Designing an antibody Fv against a methylated-DNA--protein-cysteine methyltransferase

The target is a methylated-DNA--protein-cysteine methyltransferase from the Parcubacteria group: MSRRLQTPEHAFASAVTEVVRSLSRGETVSYAEVARRAGYSGAARAVGSLMRKNHDPSVPCHRVIRSDGRCGEYNGGGEQKKAERLEQEGIALGMRIVAGQKTWYIKQSIV

The starting Fv, numbered sequentially along each chain, is: VH: EVQLQQSGPVLVKPGASVKISCKASGYNFTLYGMHWVRQSNGKSLEWIGRIFPGKGYTSYKHNFKDKASLTVDKSSSTAYMELHSLTSEDSAVYYCARANLEYWGQGTTLTVSS VL: QAVVTQESALTTSPGETVTLTCRSSTGALTDFFFANWVQEKPDHLFTGLIAGTSDRFPGVPARFSGSLIGDKAALTITGAQTEDEAIYFCALQDFLVSVFGGGTKLTVL

In silico complex, binder last:
């Protein structure tokens, strides 16, 4: 069924969700790369907002990270939980304390 | 290198349907959406629609919702556009282009003539 | 349905700076439009230059830059070269659809 004439927010969310659902266990991509793959280059912040609002457990939003390698925010229990899920998928991570807060970074190339 | 290779020119009668192909290589086909665009009279470009090869999600411009049907075959990394109920006004060059319009096929000329 | 407007033709000379513009007839939606720029050379040779309003694709010469100026998208060629003679299309997209402009024929003399 075509989704033309749906709201702009629904069309964007559907495109981003298709891209994110294509990510496999053990893969990570940046918010910017998700936006680019969805055809919305420049919309990395909007992708991040969409991922923060995601409540569908079948969408692997934990696999979307910042371009600087930091895991970033995660609706499913914060950055530590995101890091734990990524580690369980075989992603090597480091932790640092920055300005009194724990932050997690992946140890591999960022796409 | 990324390449999008389209099927050859097509001459058909009004009322016919046609299926145009776009074979992708040089990248992971399932990770990027694909646009379809037409150019009439060598001037204007019209966006027809877009498909995401993962689960086949499609979006169409309003005036093309009943004219075009977009599909993919993931095993051959090929996108398809079927055009229906053709009239002479559908004569144009049709292009596939990757998600950000960065890579384009060579075009497929469609001529609808009685 | 928005109409996207571009200059029909512009003329420049080698070494000069030229700016092509692209705007939506609806104006009010430009804060959320993303602009893509595409170059058409003879024999229907289309190449993407810029997406996301300002993001140049790999391999595109640095003389091409994109920006937003008010309610317009702009493509600037700094130090135009004779091989830049081409037709340049913008596509303005909201989150639902993409709309192409009519194209600007750039002549470099």
């Amino acid at each position: 069924m075509s989704r033309r004439l749906q709201t702009p927010e629904h069309a964007f969310a559907s495109a981003v969700t298709e891209v994110v659902r294509s990510l496999s266990r053990g893969e990570t991509v940046s918010y910017a790369e998700v936006a680019r793959r969805a055809g919305y280059s420049g919309a990395a912040r909007a992708v991040g907002s969409l991922m923060r609002k995601n409540h569908d457990p079948s969408v692997p939003c934990h696999r979307v990270i910042r371009s600087d390698g930091r895991c970033g925010e995660y609706n499913g229990g914060g950055e530590q939980k995101k890091a734990e899920r990524l580690e369980q998928e075989g992603i090597a991570l480091g932790m640092r304390i920055v300005a009194g807060q724990k932050t997690w970074y992946i140890k591999q190339s960022i796409v | 290198e990324v390449q999008l290779q389209q099927s050859g020119p097509v001459l058909v009668k009004p009322g016919a349907s046609v299926k145009i192909s776009c074979k992708a290589s040089g990248y992971n086909f399932t990770l990027y959406g694909m646009h379809w665009v037409r150019q009439s009279n060598g001037k204007s470009l019209e966006w027809i629609g877009r498909i995401f090869p993962g689960k086949g999600y499609t979006s169409y411009k309003h005036n093309f919702k009943d004219k075009a049907s977009l599909t993919v075959d993931k095993s051959s990394s090929t996108a398809y556009m079927e055009l229906h109920s053709l009239t002479s006004e559908d004569s144009a060059v049709y292009y596939c282009a990757r998600a950000n319009l960065e890579y384009w096929g060579q075009g497929t000329t469609l001529t609808v003539s009685s | 349905q928005a109409v996207v407007t571009q200059e029909s033709a512009l003329t420049t000379s080698p070494g000069e700076t030229v700016t092509l513009t692209c705007r939506s007839s609806t104006g009010a939606l430009t804060d959320f439009f993303f602009a893509n720029w595409v170059q058409e050379k003879p024999d229907h040779l289309f190449t993407g230059l810029i997406a996301g309003t300002s993001d140049r694709f790999p391999g595109v010469p640095a003389r091409f830059s994109g920006s937003l100026i008010g309610d317009k998208a702009a493509l600037t060629i700094t130090g135009a070269q004779t091989e830049d003679e081409a037709i340049y299309f913008c596509a303005l997209q909201d989150f639902l659809v993409s709309v192409f402009g009519g194209g600007t024929k750039l002549t470099v003399l």

All the structures and binding effects described here are computed, and none has been measured.

What happens if VH G56 in CDR-H2 gains a branched side chain, as G56I? The starting Fv has no reliable placement on the target, so the glycine has no known partner. The mutant ranks lower. Its placement is also uncertain, leaving no contacts to explain the drop.

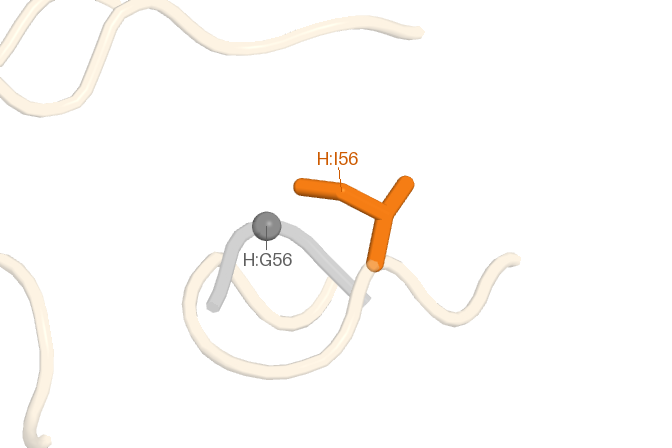
VH G56I is shown with no target residue near enough to draw; close-ups use gray for the old side chain, orange for the new and blue for the target. These views use one predicted model apiece and draw its polar contacts as dashes; only those that persist from model to model count as bonds in the text.

Would a longer acid in CDR-L3, VL D94E, make a difference? D94 likewise has no contacts we can trust. This mutant ranks below the starting sequence and still finds no definite position on the target.

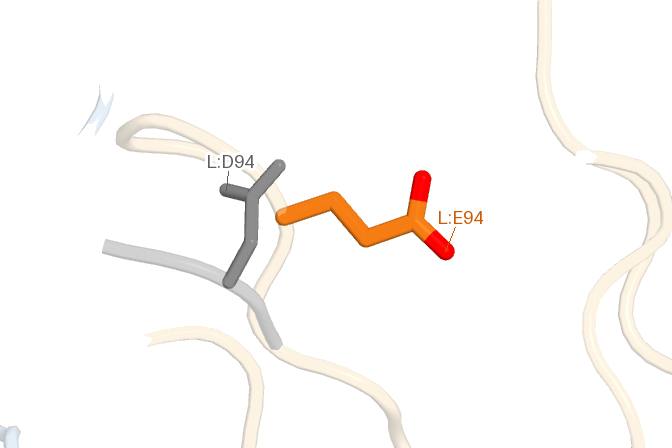
VL D94E is shown with no target residue close enough to appear.

How about exchanging a CDR-H1 ring for a small amide, with VH Y32N? The tyrosine has no established partner. The change is predicted to diminish binding, though the complex remains too uncertain to say why.

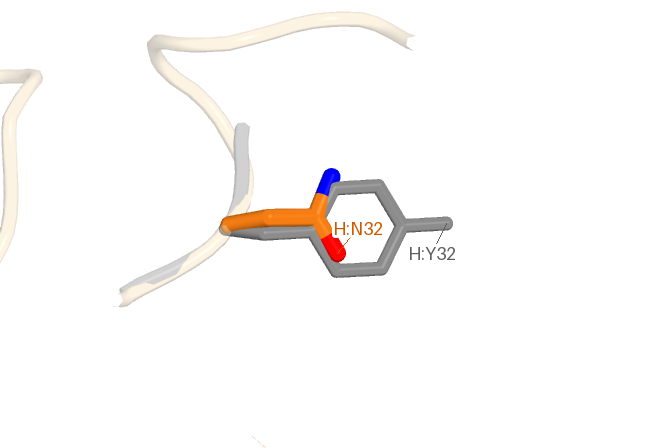
VH Y32N is shown with the old binder laid onto the new pose and no target residue within drawing range.

What if that same tyrosine becomes small and hydrophobic, as VH Y32V? Again the mutant ranks lower, with no dependable binding mode. Neither smaller residue helps, which may hint at a preference for a ring.

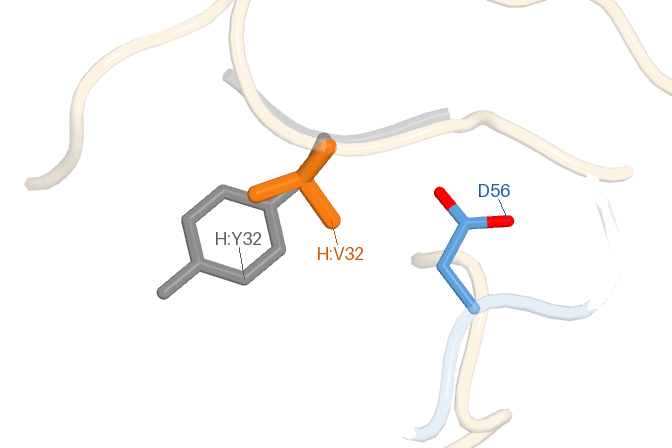
VH Y32V is shown near target D56, with the old binder laid onto the new pose.

What does VH R50Y do at the start of CDR-H2? The arginine has no assignable contacts. The modelled interaction gets much stronger, and the Fv now takes up a defined position. Y50 rests against target A15 and A38 and hydrogen bonds to the backbone of A38. A neutral ring probably suits these alanines better than a charge does, especially with target R36 and R37 nearby. This mutant becomes the parent sequence, the one on which further mutations are built.

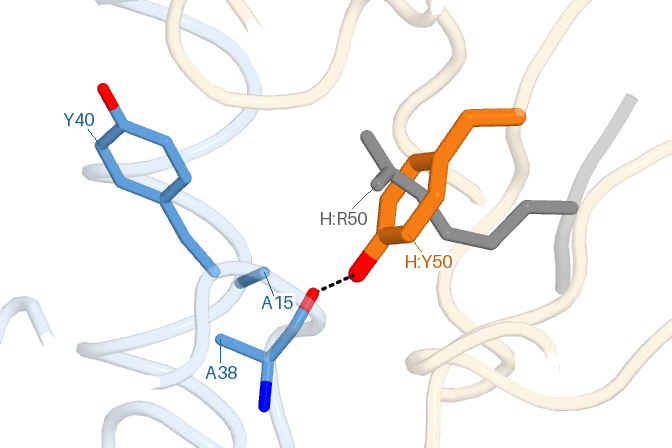
VH R50Y is shown with target A15, A38 and Y40.

Is there room for a larger ring in CDR-H2, with VH Y57W? The tyrosine lies against target Q6 and S14. The mutation is predicted to destabilize the complex severely, and the defined placement disappears. The indole may be too bulky for this spot where the target's N-terminal loop meets a helix, so Y57 stays.

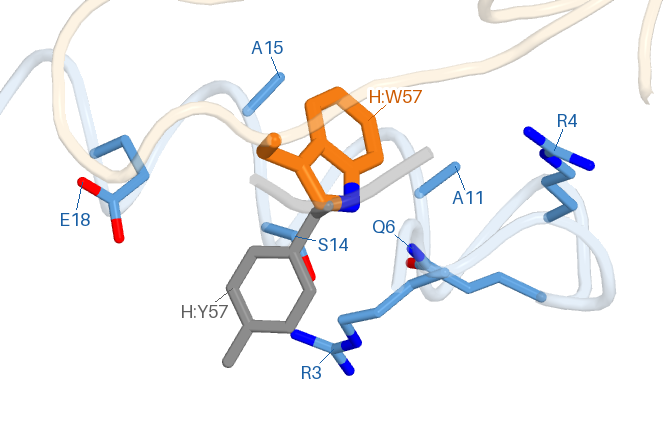
VH Y57W is shown with target R3, R4, Q6, A11, S14, A15 and E18.

Can leucine stand in for phenylalanine in CDR-L3, as VL F95L? F95 contacts target P8, E9, F12 and Y40, and its backbone hydrogen bonds to Y40. The modelled interaction gets weaker. Leucine keeps most of this but no longer reaches F12, while VH Y50 loses target A15 and VH Y57 loses target Q6. The flat ring likely fills the space between the target's aromatics better.

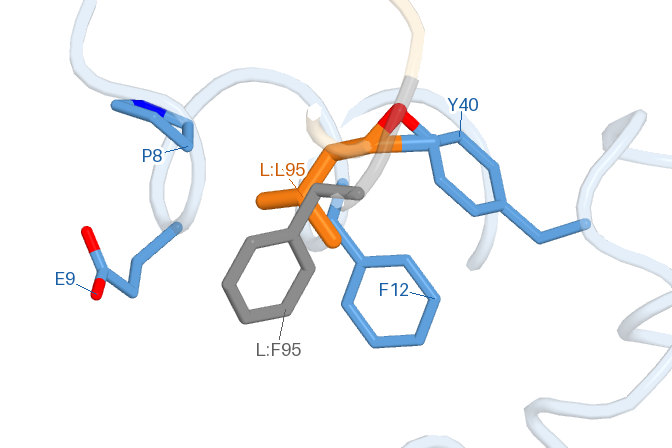
VL F95L is shown with target P8, E9, F12 and Y40.

And if that ring, with the same partners, gains a hydroxyl through VL F95Y? Predicted binding is about unchanged. Tyrosine preserves the contacts, including F12 and the backbone bond to Y40, which suggests that the ring matters and the hydroxyl adds little. The parent sequence keeps F95.

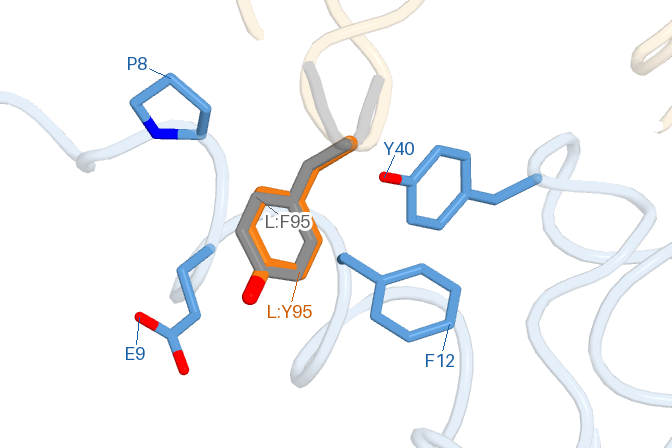
VL F95Y is shown with target P8, E9, F12 and Y40.

What follows from placing an acid in CDR-L2, with VL G52D? The glycine only grazes target S41 and G42. This is predicted to diminish binding sharply, and the Fv can no longer be placed reliably. There is probably little room for a charged side chain so near the target's loop, and G52 is retained.

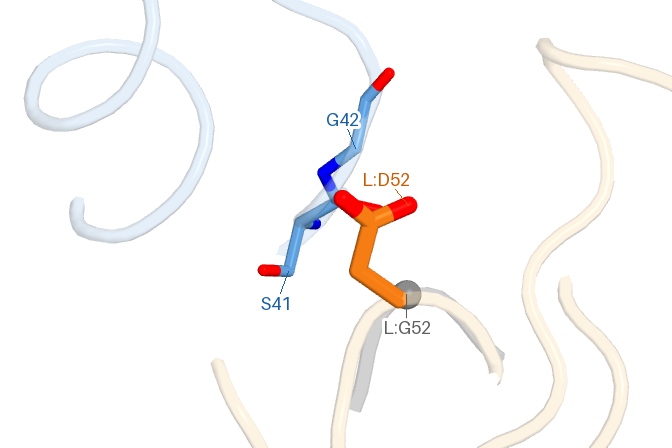
VL G52D is laid onto the earlier design's pose, beside target S41 and G42.

What do three conservative mutations, VH Y32F, VL F32W and VL V97I, do together? VH Y32 leans on target R37, the backbone of VL F32 in CDR-L1 bonds to target Y40, and VL V97 in CDR-L3 meets target P8. The mutant ranks about level with the parent sequence. All those contacts persist, and the new VH phenylalanine also reaches target R36. Similar side chains seem to do similar jobs, although opposing effects could cancel. None is carried forward.

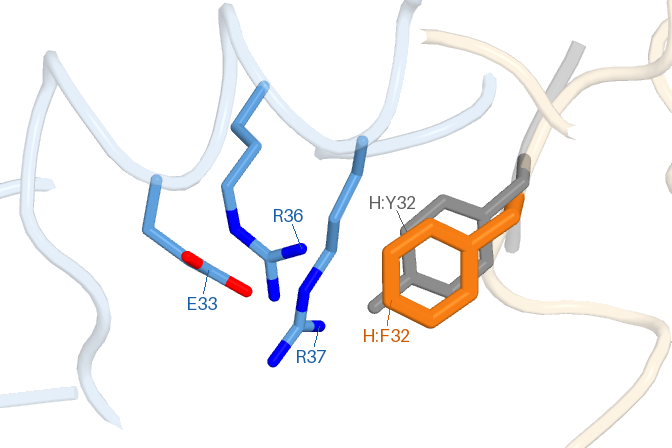
VH Y32F is shown with target E33, R36 and R37.

Does CDR-H1 respond to a smaller, more polar residue, VH L31T? The leucine sits against target R37. The predicted stability of the complex hardly moves. Threonine makes only glancing contact with target V19, S22 and R37, so this position seems to contribute little. The parent sequence stays as it is.

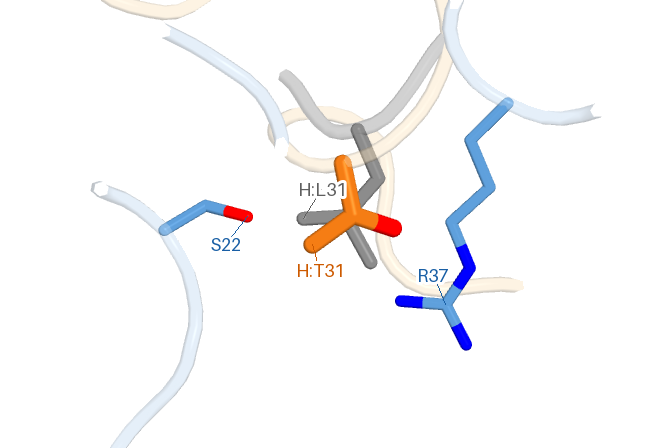
VH L31T is shown with target S22 and R37.

What comes of lengthening the valine that touches target P8, with VL V97L? This is predicted to boost binding. Leucine still contacts P8, and the differences appear in the other chain. VH T58 forms a backbone-to-backbone hydrogen bond with target Q6, VH S59 bonds to the Q6 backbone, and framework residue VH Y60 meets target L5, while VH Y50 gives up target A15. Leucine's shape may shift the Fv enough for CDR-H2 to engage the target's N-terminal loop. V97L joins the parent sequence.

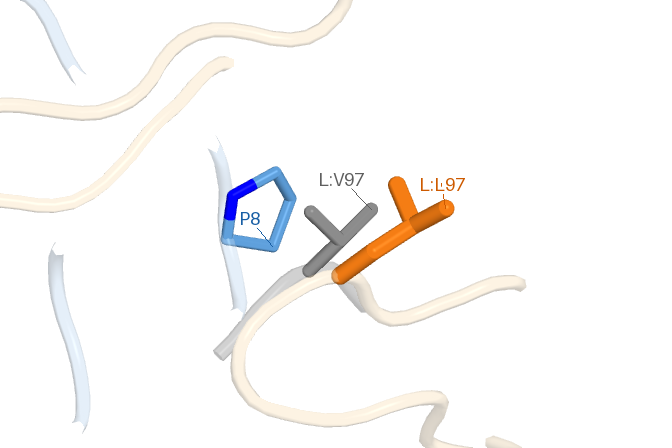
VL V97L is shown with target P8.

Would an aromatic ring suit target P8 in place of that leucine, as VL L97Y? The mutant ranks lower. Tyrosine still touches P8, so the contacts do not explain the loss. With isoleucine earlier giving no gain in a combined mutant, the preference seems to be for leucine's particular shape over sheer size. L97 remains.

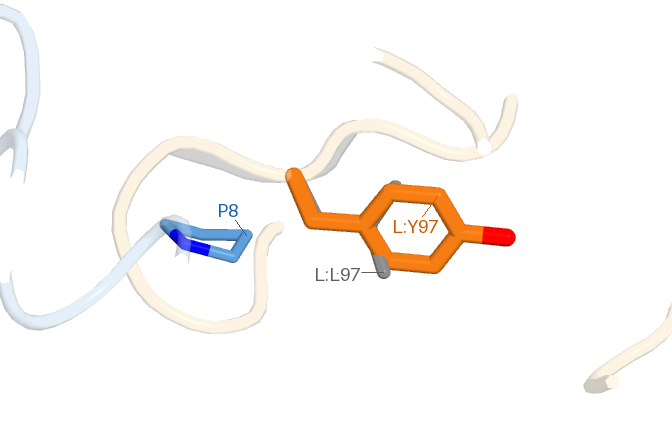
VL L97Y is shown with target P8.

How does VL F95L behave now that L97 is nearby? F95 still contacts target P8, E9, F12 and Y40, with its backbone bond to Y40. This time the modelled interaction gets much weaker. Leucine holds only P8, VH F52 loses target A15, and the bonds from VH T58 and S59 to target Q6 vanish. The ring appears to help seat both chains, and it is kept.

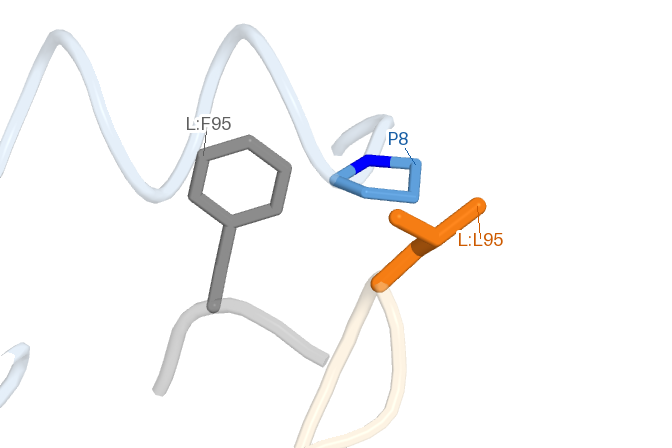
VL F95L is shown with target P8, with the old binder laid onto the new pose.

What happens when VH L31T, VH G54R and VL D55E arrive together? Each old residue makes only faint contact: VH L31 with target V19, S22 and R37, VH G54 in CDR-H2 with target E18, and VL D55 in CDR-L2 with target S41 and G42. The combination is predicted to stabilize the complex.

VH R54 now lies along target E18, R21 and S22 and forms a salt bridge with E18. VL E55 forms another with target R36, and the backbone of VH K55 gains a bond to target R4. VH T31 stays as peripheral as the leucine was. Since L31T alone was neutral in the earlier parent sequence, the charge pairs are the likelier cause, but neither is tested separately. All three mutations are carried forward.

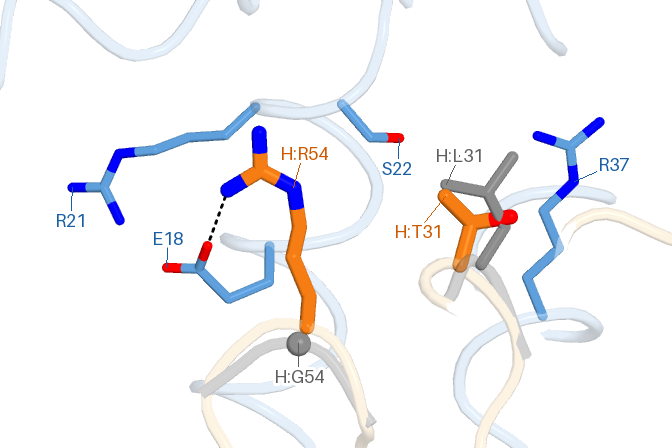
VH G54R and L31T are shown with target E18, R21, S22 and R37.

Could a large side chain in CDR-H3, VH A99Y, make use of the neighboring surface? The alanine skims target R36, R37, A38 and G39. The mutant ranks far lower and has no trustworthy placement. Light contact need not mean spare room: the ring probably collides with the end of this target helix. A99 stays.

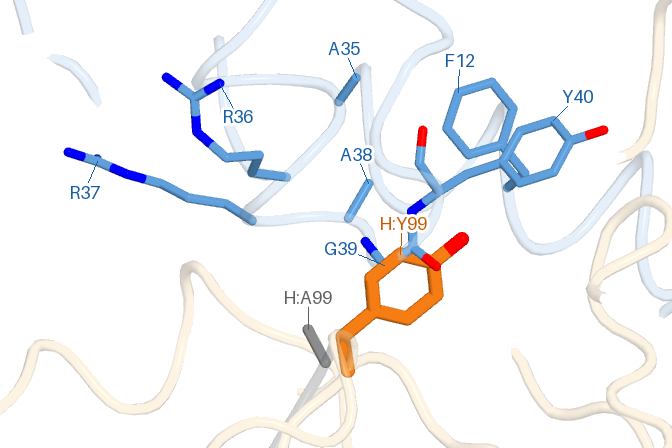
VH A99Y is laid onto the earlier design's pose, among target F12, A35, R36, R37, A38, G39 and Y40.

What is the joint effect of VH K55S, VH L101Y and VL F32S? VH K55 lies against target E18 and bonds through its backbone to target R4, whereas VH L101 in CDR-H3 and VL F32 have no consistent target contact in this parent sequence. The set is predicted to diminish binding greatly. VH S55 still touches E18 but lacks the R4 bond, and VH Y57 loses E18. VH Y101 finds no lasting partner, and VL S32 just brushes target Y40. Removing a positive charge near E18 may hurt, as may reshaping the other loops, but the effects cannot be separated. None is kept.

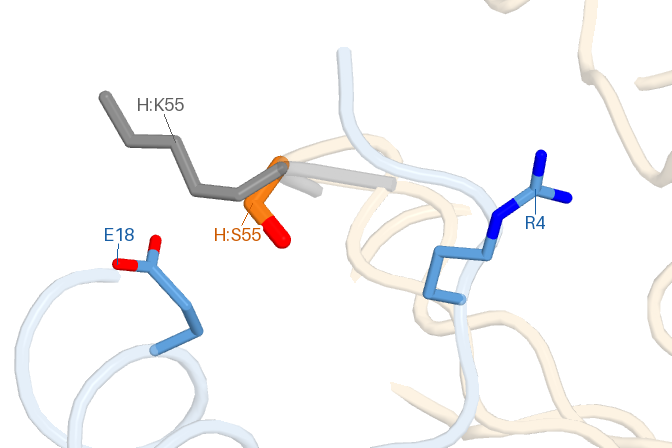
VH K55S is shown with target R4 and E18.

The best design overall carries VH L31T, R50Y and G54R with VL D55E and V97L. It ranks far higher than the start and has a confidently modelled interface: VH: EVQLQQSGPVLVKPGASVKISCKASGYNFTTYGMHWVRQSNGKSLEWIGYIFPRKGYTSYKHNFKDKASLTVDKSSSTAYMELHSLTSEDSAVYYCARANLEYWGQGTTLTVSS VL: QAVVTQESALTTSPGETVTLTCRSSTGALTDFFFANWVQEKPDHLFTGLIAGTSERFPGVPARFSGSLIGDKAALTITGAQTEDEAIYFCALQDFLLSVFGGGTKLTVL

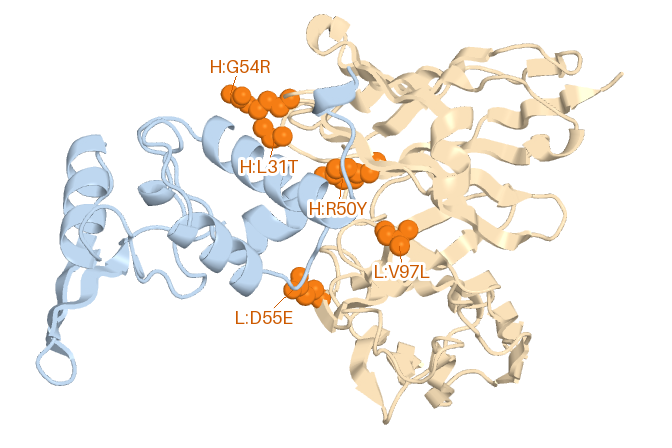
The final complex is shown with the target in pale blue, the binder in pale orange and the side chains that differ from the start as orange spheres.

So what does this target want from a binder? The predictions favor aromatic and hydrophobic cover for target P8, F12 and Y40: phenylalanine or tyrosine at VL 95 and leucine at VL 97, supported by VL F33, F34 and L96. They favor tyrosine at VH 50, against target A38 and bonded to its backbone, the single change that first gives a defined complex. Beside it, VH F52 and Y57 cover the helix bearing target S14, A15 and E18, while VH Y32 rests on target R37.

Hydrogen bonds to the target's backbone hold the rest of the modelled interface, from VH T58 and S59 to the R4 to Q6 loop, and from VH G33, VH N100 and VL Q93 to the R36 to G39 stretch. Complementary charges are favored as a set, with arginine at VH 54 facing target E18 and glutamate at VL 55 facing target R36. VH 31 accepts either leucine or threonine.

The predictions argue against adding bulk or charge where VH A99 and VL G52 approach the target, against tryptophan at VH 57 or tyrosine at VL 97, and against giving up the ring at VL 95.